# Fitting a minibinder to the tail, helix and loops of a UPF0102 protein

This site asked one small protein to handle several kinds of chemistry at once. An extended N-terminal tail offered exposed backbone, a helix mixed greasy side chains with polar ones, and the neighboring loops carried charges of both signs. The target was UPF0102 protein GCM10007392_12140 from Saccharospirillum, and the binder was a 69-residue design with a helix and three strands.

Target sequence: MVWRPTKGQAAETLAEQWCVQQGWSPITRNFRVKGGEIDLICLDDNTLVFIEVRQRRSERYGGAGASITAAKQRKLIIAAQQFLQGHREHASRPARFDVITLGRDDDLNWIKSAFTAG

Starting binder sequence: SKRDERRAARLIAKAKRELLPVARAEADTVDPDTGWGQLVNNAGWTYYVVVTQDDDTGDFYFNTVGVRN

In silico complex, binder last:
Amino acid sequence: MVWRPTKGQAAETLAEQWCVQQGWSPITRNFRVKGGEIDLICLDDNTLVFIEVRQRRSERYGGAGASITAAKQRKLIIAAQQFLQGHREHASRPARFDVITLGRDDDLNWIKSAFTAG
Amino acid sequence: SKRDERRAARLIAKAKRELLPVARAEADTVDPDTGWGQLVNNAGWTYYVVVTQDDDTGDFYFNTVGVRN
């Protein structure tokens, strides 16, 4: 059966399945709060992993490197804080922020601990 | 096993050959943000195969991720 996601939905689904391949357990997708959002949240053993999923749109003009802007980092941090406040079962876990970027032909770039909350 | 891996590669290649004509035929009539995907099962693994169209070149390209069932 042929399934027809948006490019964003495809990227998120592929990233989630890649996380499962690593032995991580998906918790939720597209977690949104006022002021922030997280594309994917997984457990890597006892560690919460807050994941930004990016699809490489263009390498020639305006294409982002692997770095996350300060504004995007703040949005991820806000959402992560709200997630922890609302999910006591996870509140004492160590946590990290990762980035997964999907390019063409299985070009997947994973940046573990891409930034810290400070 | 290596035999299972080679069979998976052949099935994935077949899925790509089946997806590409569908993507080419539909690309002009669907939202430009559309992808085309298929699941392939082999030896207890599920492979997610997706084709999308590059925003700049118009080329179709693939991504594949395998996961244990």
């Amino acid at each position: 059966m042929v399934w027809r996601p948006t490019k964003g939905q495809a990227a998120e689904t592929l990233a989630e399945q890649w996380c499962v391949q690593q032995g991580w357990s998906p918790i939720t997708r597209n977690f949104r709060v006022k002021g922030g959002e997280i594309d994917l949240i997984c457990l890597d053993d006892n560690t919460l992993v807050f994941i930004e999923v990016r699809q490489r749109r263009s390498e020639r003009y305006g294409g982002a490197g692997a770095s996350i802007t300060a504004a995007k980092q703040r949005k991820l941090i806000i959402a992560a804080q709200q997630f922890l406040q609302g999910h006591r079962e996870h509140a004492s876990r160590p946590a990290r922020f990762d980035v997964i970027t999907l390019g063409r032909d299985d070009d997947l770039n994973w940046i573990k601990s891409a930034f810290t909350a400070g | 096993s290596k035999r299972d891996e080679r069979r998976a590669a052949r099935l994935i290649a077949k899925a790509k050959r089946e997806l590409l004509p569908v993507a080419r035929a539909e690309a002009d009539t669907v939202d430009p943000d559309t992808g085309w995907g298929q699941l392939v099962n082999n030896a207890g693994w599920t492979y997610y195969v997706v084709v999308t169209q590059d925003d700049d070149t118009g080329d179709f390209y693939f991504n594949t991720v395998g996961v244990r069932n």

All structures and binding outcomes here were computed predictions, with nothing measured. A script chose changes to the binder, and each variant was built from the running best and compared with it.

## The third strand and the loop before it

With histidine in place of Asn63, predicted affinity decreased. The asparagine, on the binder's third strand, had rested against target Leu14 and hydrogen bonded to the backbone of target Gly103. The variant could not be placed reliably on the target, so whether the larger ring disturbed that fit remained unclear.

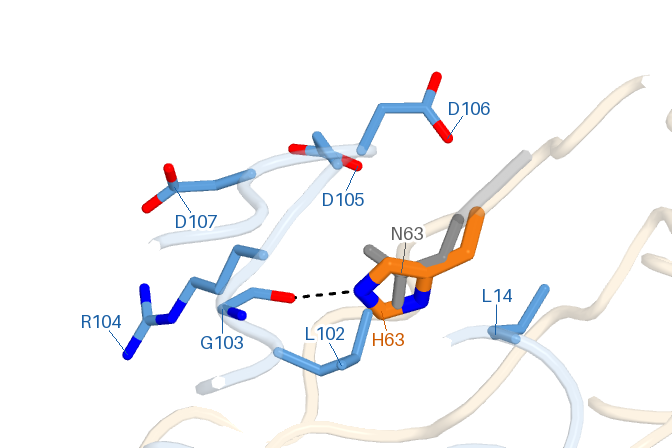
Histidine (orange) in place of binder Asn63 (gray), with target residues in blue, including Leu14, Leu102 and Gly103. Here and below, any dashes link polar atoms that lie close in one sampled model; only those that persist from model to model count as bonds in the text.

Tyrosine in place of Asp55 was expected to reduce affinity sharply. From its loop, the aspartate had formed salt bridges with target Lys7 and Arg57. A bulky, neutral ring could not supply those, but no dependable model of the complex emerged to separate the effect of size from that of charge.

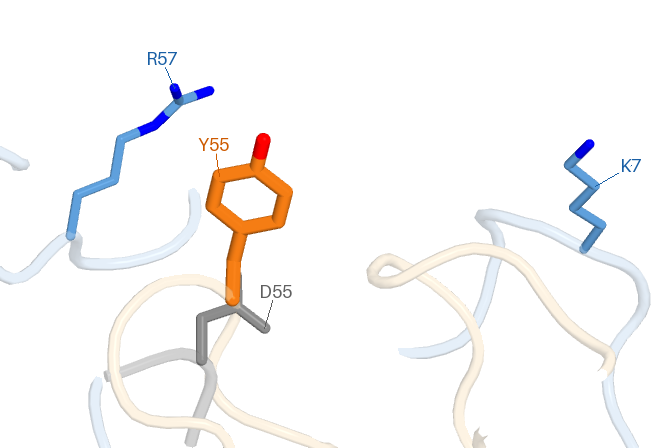
Tyrosine in place of binder Asp55, with target Lys7 and Arg57.

## The binder's helix

Alanine in place of Pro21 increased predicted affinity, and this variant became the running best. Neither residue made lasting contact with the target, although binder Asp33 gained a salt bridge to target Arg57. Proline lacks the backbone hydrogen that a helix uses for bonding, so alanine may have helped indirectly by steadying the binder's helix.

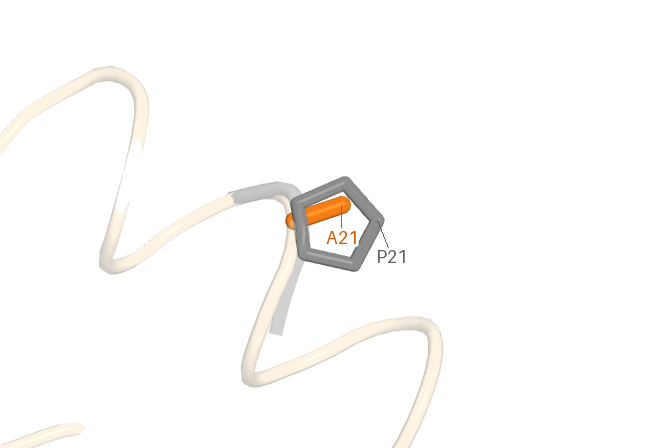
Alanine in place of binder Pro21, with no target residue near enough to draw.

## The sheet and its surroundings

Predicted affinity decreased for a variant combining phenylalanine in place of Thr52, arginine in place of Gln53 and histidine in place of Asn63. On the second strand, threonine had only grazed target Lys7 and Gln55, whereas phenylalanine lay against target Thr6, Lys7 and Ala10. Position 53 kept its backbone hydrogen bond to target Lys7, and the histidine added contacts with target Leu102 and Asp106.

Elsewhere, binder Leu19 parted from target Val2, binder Val50 left target Leu14, and the salt bridge from binder Asp33 disappeared. Those losses may have outweighed the gains, but no single change could be blamed, and the variant was set aside.

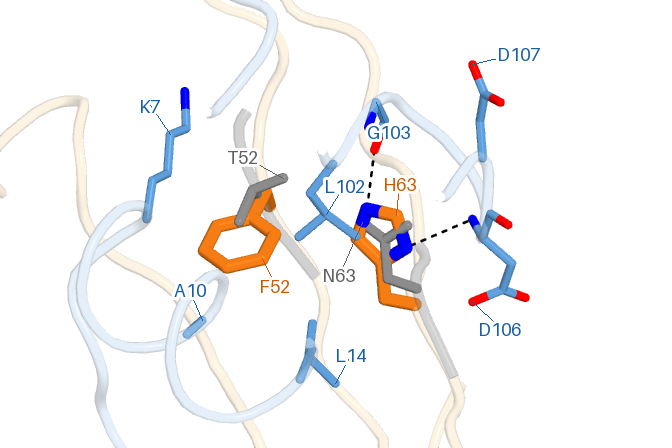
Histidine in place of binder Asn63 and phenylalanine in place of binder Thr52, with target residues including Lys7, Ala10, Leu14 and Leu102.

Alanine in place of Gly35, histidine in place of Asn63 and valine in place of Thr64 were together expected to enhance affinity greatly. All three were carried forward. In a binder loop, Ala35 kept glycine's backbone bond with target Pro5 and added contact with target Lys7. Binder His63 retained asparagine's partners while also reaching target Leu102 and Asp105 and bonding to the latter's backbone.

Binder Val64 preserved the backbone bond to target Asp106, and binder Trp36 newly touched target Arg4. The alanine may have firmed up its loop, and valine suits a strand, but the credit belonged to the combination, especially as the histidine alone had fared poorly.

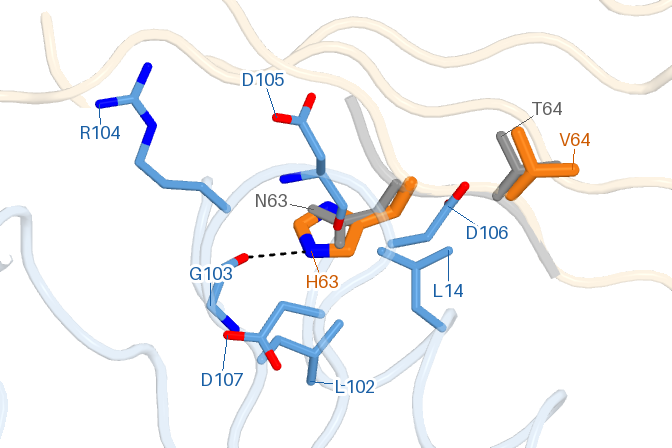
Histidine in place of binder Asn63 and valine in place of binder Thr64, with target Leu14 and Leu102 through Asp107.

Arginine in place of Gln53, now alone, left predicted affinity about the same and was not kept. This position bonded to target Lys7 through its backbone, which either residue could provide. Binder Trp36 lost its contact with target Arg4 at no evident cost.

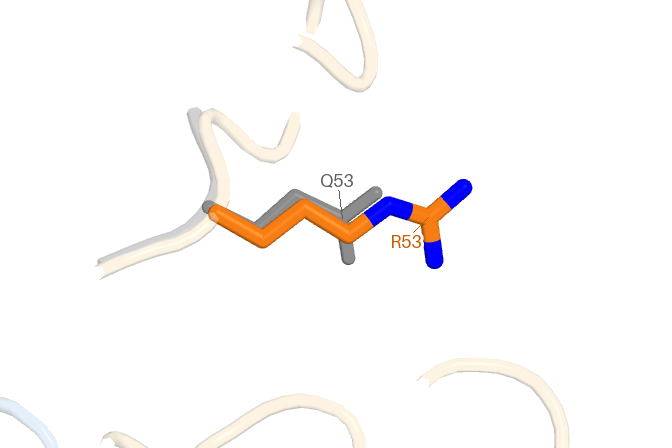
Arginine in place of binder Gln53, with no target residue close enough to show.

Lysine in place of Arg3 made little difference to predicted affinity, so the running best stood. The change preserved a positive charge on the binder's helix, where neither side chain consistently reached the target.

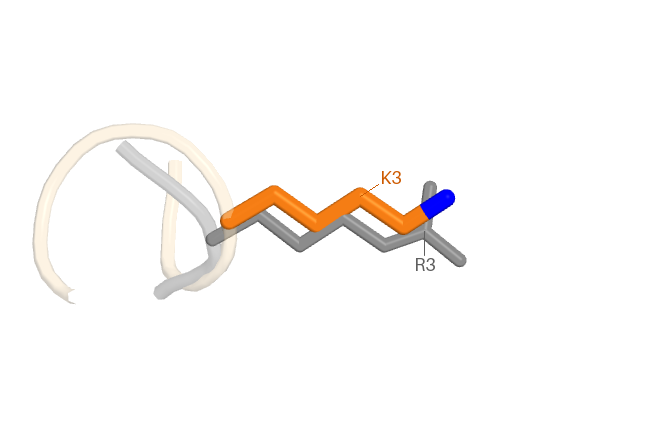
Lysine in place of binder Arg3, with no target residue within drawing range.

## Along the target's helix

With valine in place of Ala35, predicted affinity decreased steeply. Valine kept the backbone bond to target Pro5 and the contact with target Lys7, and it also pressed against target Pro5 and Ala10. However, binder Pro32 lost its backbone bond to target Lys7, and binder Asp59 lost a salt bridge to target Arg104. The branched side chain may have been too large for this spot, gaining contact by displacing other interactions.

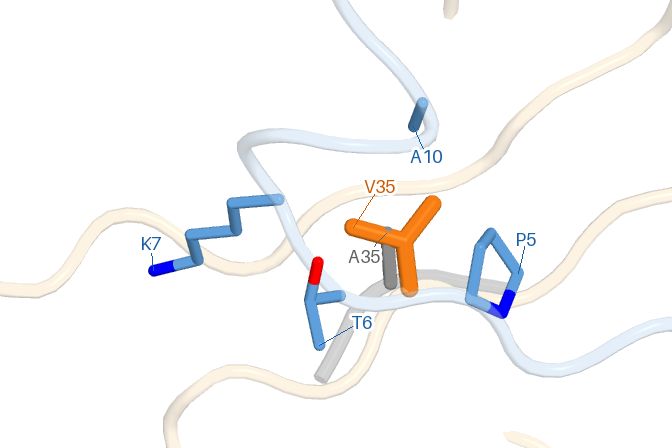
Valine in place of binder Ala35, with target Pro5, Thr6, Lys7 and Ala10.

Aspartate in place of Val67 was expected to reduce affinity greatly. Near the end of the third strand, valine had covered Gln17, Val20 and Gln21 on the target's helix, and aspartate kept only the Val20 contact. A carboxylate is costly to pull out of water and probably found little compensation on this uncharged patch.

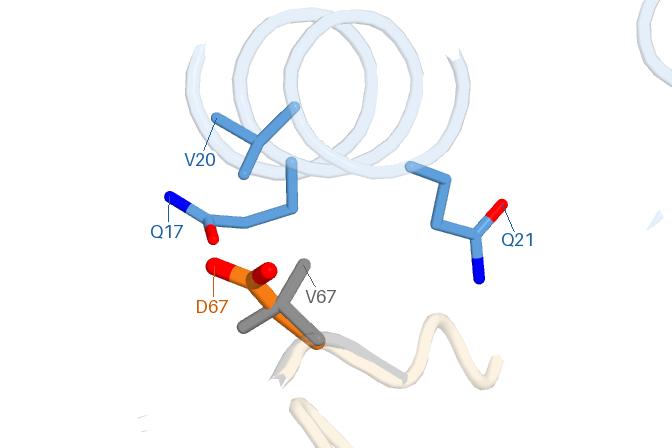
Aspartate in place of binder Val67, with target Gln17, Val20 and Gln21.

## The hairpin of the second and third strands

Predicted affinity held roughly steady with asparagine in place of Asp55, and the aspartate stayed. Its salt bridge to target Lys7 became a hydrogen bond in the variant. The charge therefore seemed dispensable here, suggesting that tyrosine's earlier trouble had more to do with size or shape.

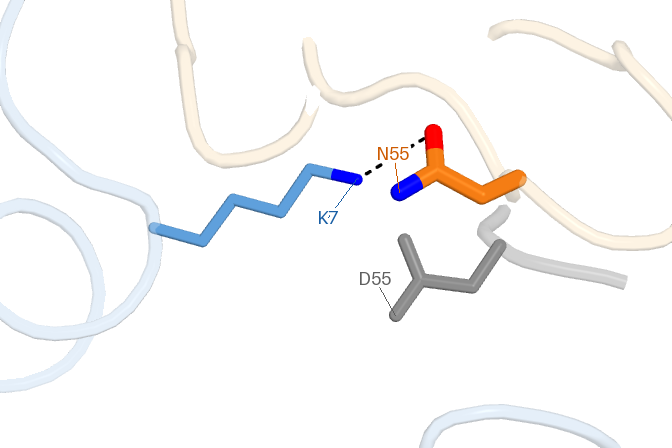
Asparagine in place of binder Asp55, with target Lys7.

Leucine in place of Phe62 was expected to leave affinity essentially unchanged and was not adopted. This third-strand position held target Asp105 and Asp106 through its backbone, and leucine remained bonded to both, though no longer to the backbone of Asp105. Elsewhere, binder Lys16 gained a salt bridge to target Asp106 while binder Asp54 lost one to target Arg104. The aromatic ring appeared unnecessary.

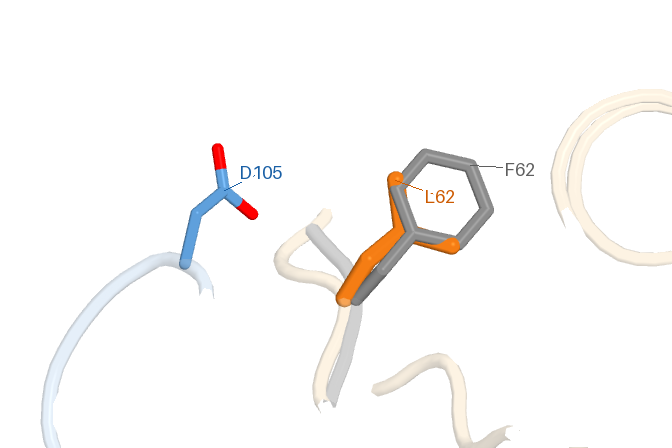
Leucine in place of binder Phe62, with target Asp105.

Phenylalanine in place of Thr52, this time by itself, increased predicted affinity and entered the running best. Threonine had touched only target Lys7, while the ring spanned target Lys7, Ala10, Leu14 and Gln55, probably burying nonpolar surface that the shorter side chain could not reach. Nearby, binder Asp54 and Asp55 gained hydrogen bonds to the backbone of target Glu59 and Arg57, respectively. The improvement came even though binder Asp54 approached the like charge of target Glu59 and binder His63 let go of target Asp105.

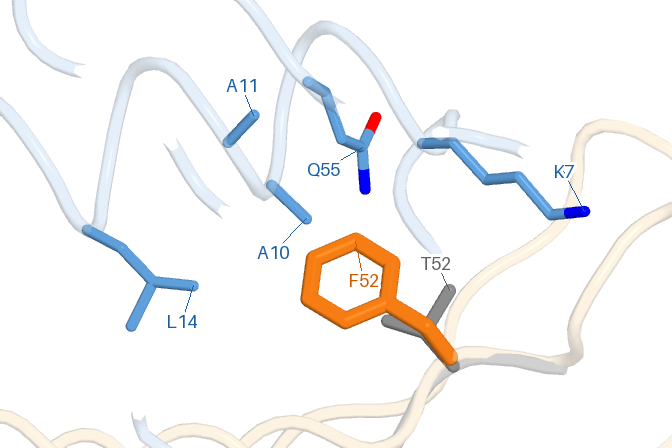
Phenylalanine in place of binder Thr52, with target Lys7, Ala10, Ala11, Leu14 and Gln55.

With isoleucine in place of Phe62, predicted affinity hardly moved, and the running best was retained. The backbone bonds to target Asp105 and Asp106 survived, again suggesting that another sizable hydrophobic residue could serve.

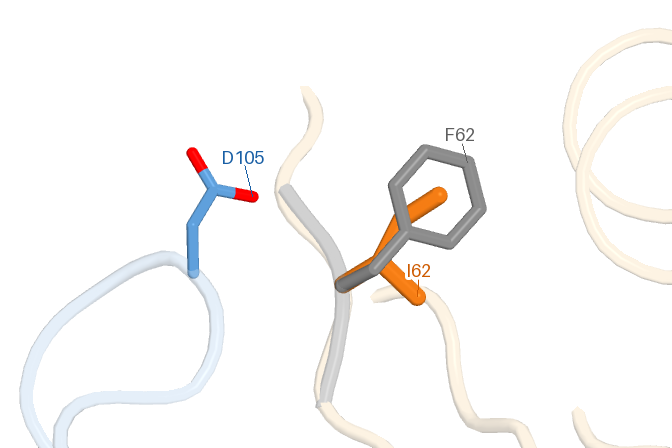
Isoleucine in place of binder Phe62, with target Asp105.

Valine in place of His63 was expected to reduce affinity. Histidine had touched target Leu14, Leu102, Asp106 and Asp107 and bonded to the backbone of target Gly103, whereas valine reached only Leu14. Its short, nonpolar side chain could not form the hydrogen bond that both histidine and asparagine had made, a plausible reason for the decline.

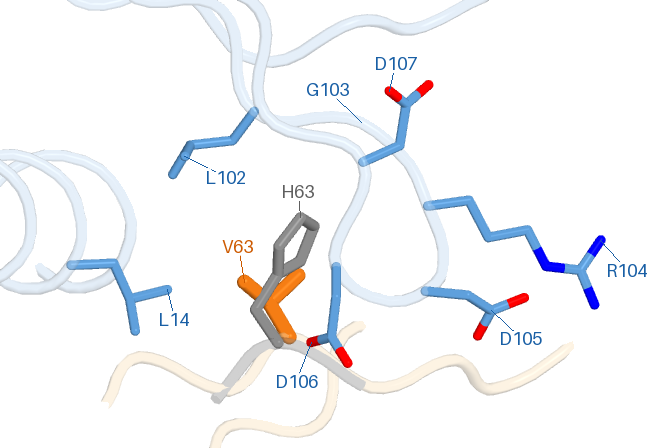
Valine in place of binder His63, with target Leu14 and Leu102 through Asp107.

Predicted affinity decreased with serine in place of Phe52. Serine made no persistent contact with the target, giving up the ring's hold on target Lys7, Ala10, Leu14 and Gln55. It was probably too small to span the gap.

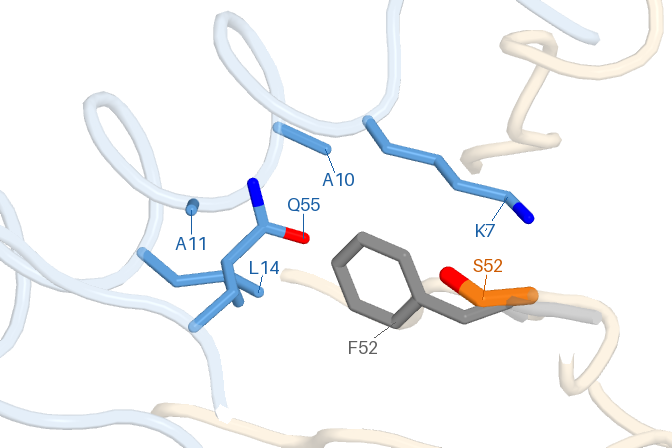
Serine in place of binder Phe52, with target Lys7, Ala10, Ala11, Leu14 and Gln55.

Asparagine in place of Phe52 was likewise expected to reduce affinity. The amide merely brushed target Lys7 and Gln55, and binder Val65 lost contact with target Trp18. Like threonine and serine, it seemed too short and polar for the patch around target Ala10 and Leu14.

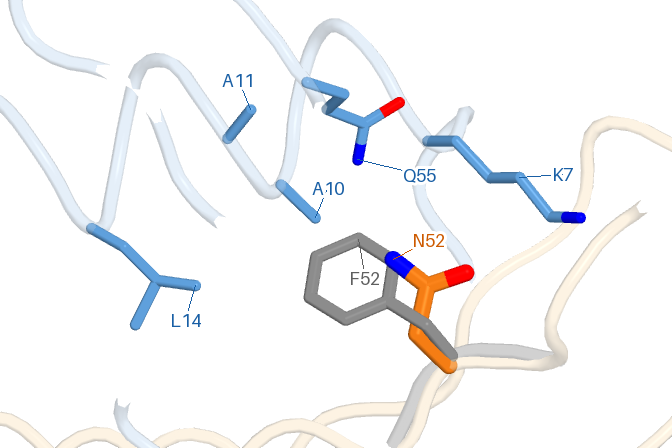
Asparagine in place of binder Phe52, with target Lys7, Ala10, Ala11, Leu14 and Gln55.

## Strands facing the target's tail and loops

Methionine in place of Gly37 left predicted affinity about level and was not carried forward. This first-strand position kept its backbone pairing with target Trp3, and the new side chain settled against target Trp3 and Pro5. The contacts did not explain why this brought no gain.

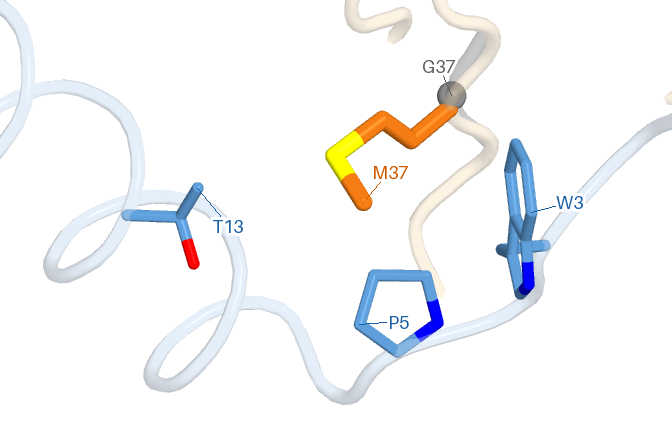
Methionine in place of binder Gly37, with target Trp3, Pro5 and Thr13.

Lysine in place of Phe62 brought a large decrease in predicted affinity. No trustworthy bound arrangement was found, so the fate of the backbone bonds to target Asp105 and Asp106 was unknown. Since leucine and isoleucine had been tolerated, a hydrophobic side chain may have been needed to support the strand, despite the acidic residues nearby.

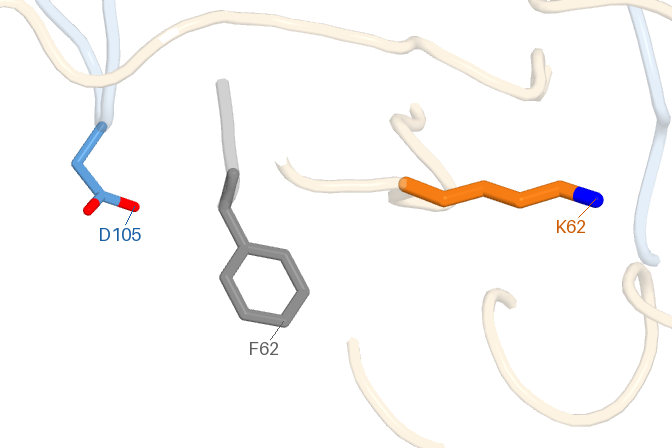
Lysine in place of binder Phe62, laid onto the earlier design's pose, with target Asp105.

Phenylalanine in place of Tyr48, glutamate in place of Tyr61 and histidine in place of Phe62 were jointly expected to reduce affinity sharply. Binder Tyr48 had lain against target Thr13 and Gln17, while binder Tyr61 had bonded to the backbone of target Arg56 and leaned on target Arg104. A more polar residue at position 62 may have contributed, but the variant had no reliable placement and the three effects could not be separated.

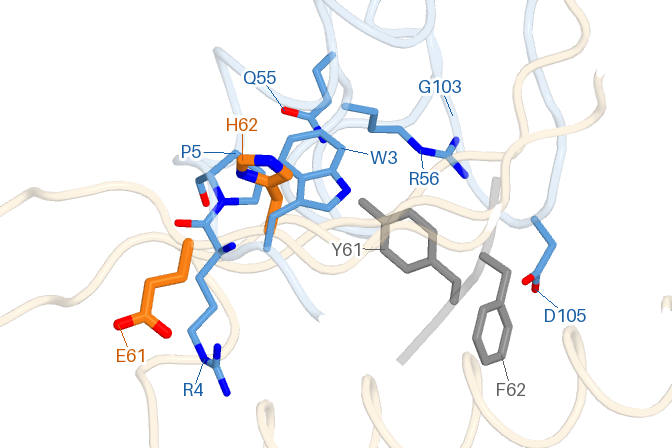
Glutamate in place of binder Tyr61 and histidine in place of binder Phe62, laid onto the earlier design's pose, with target residues including Gln55, Arg56, Gly103 and Asp105.

## The whole interface

The best design overall carried alanine in place of Pro21 and Gly35, phenylalanine in place of Thr52, histidine in place of Asn63 and valine in place of Thr64. Its modeled interface was confident, and its predicted affinity was far above that of the starting design.

Final binder sequence: SKRDERRAARLIAKAKRELLAVARAEADTVDPDTAWGQLVNNAGWTYYVVVFQDDDTGDFYFHVVGVRN

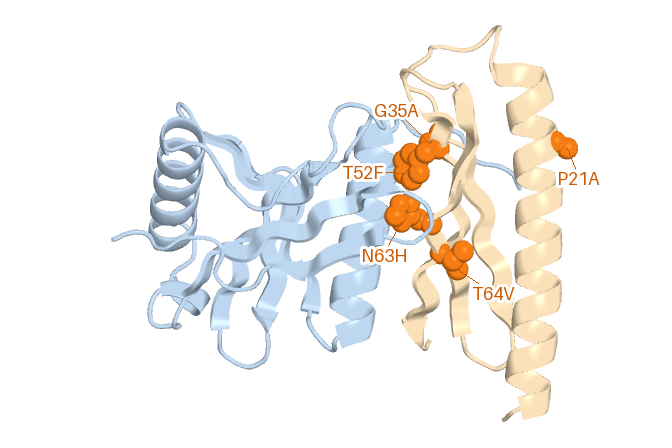
The final complex, with the target in pale blue, the binder in pale orange and the side chains that differ from the start as orange spheres.

The predictions favored a binder that gripped the target's tail and loops through backbone hydrogen bonds, notably from binder positions 33, 35, 37, 62 and 64. Between those anchors, binder Tyr48, Val50, Phe52, Val65 and Val67 covered the target's helix. Position 52 did best with an aromatic ring, position 67 with valine over a charged residue, and position 21 with alanine over proline.

The models also favored a small residue at binder position 35, a compact hydrogen-bonding one at 55 and a hydrophobic one at 62. Position 63 preferred a side chain able to bond to the backbone of target Gly103, though histidine came out ahead only alongside binder Ala35 and Val64. The changes to avoid were branching at 35, small polar residues at 52, a bulky ring at 55, lysine at 62, valine at 63 and aspartate at 67.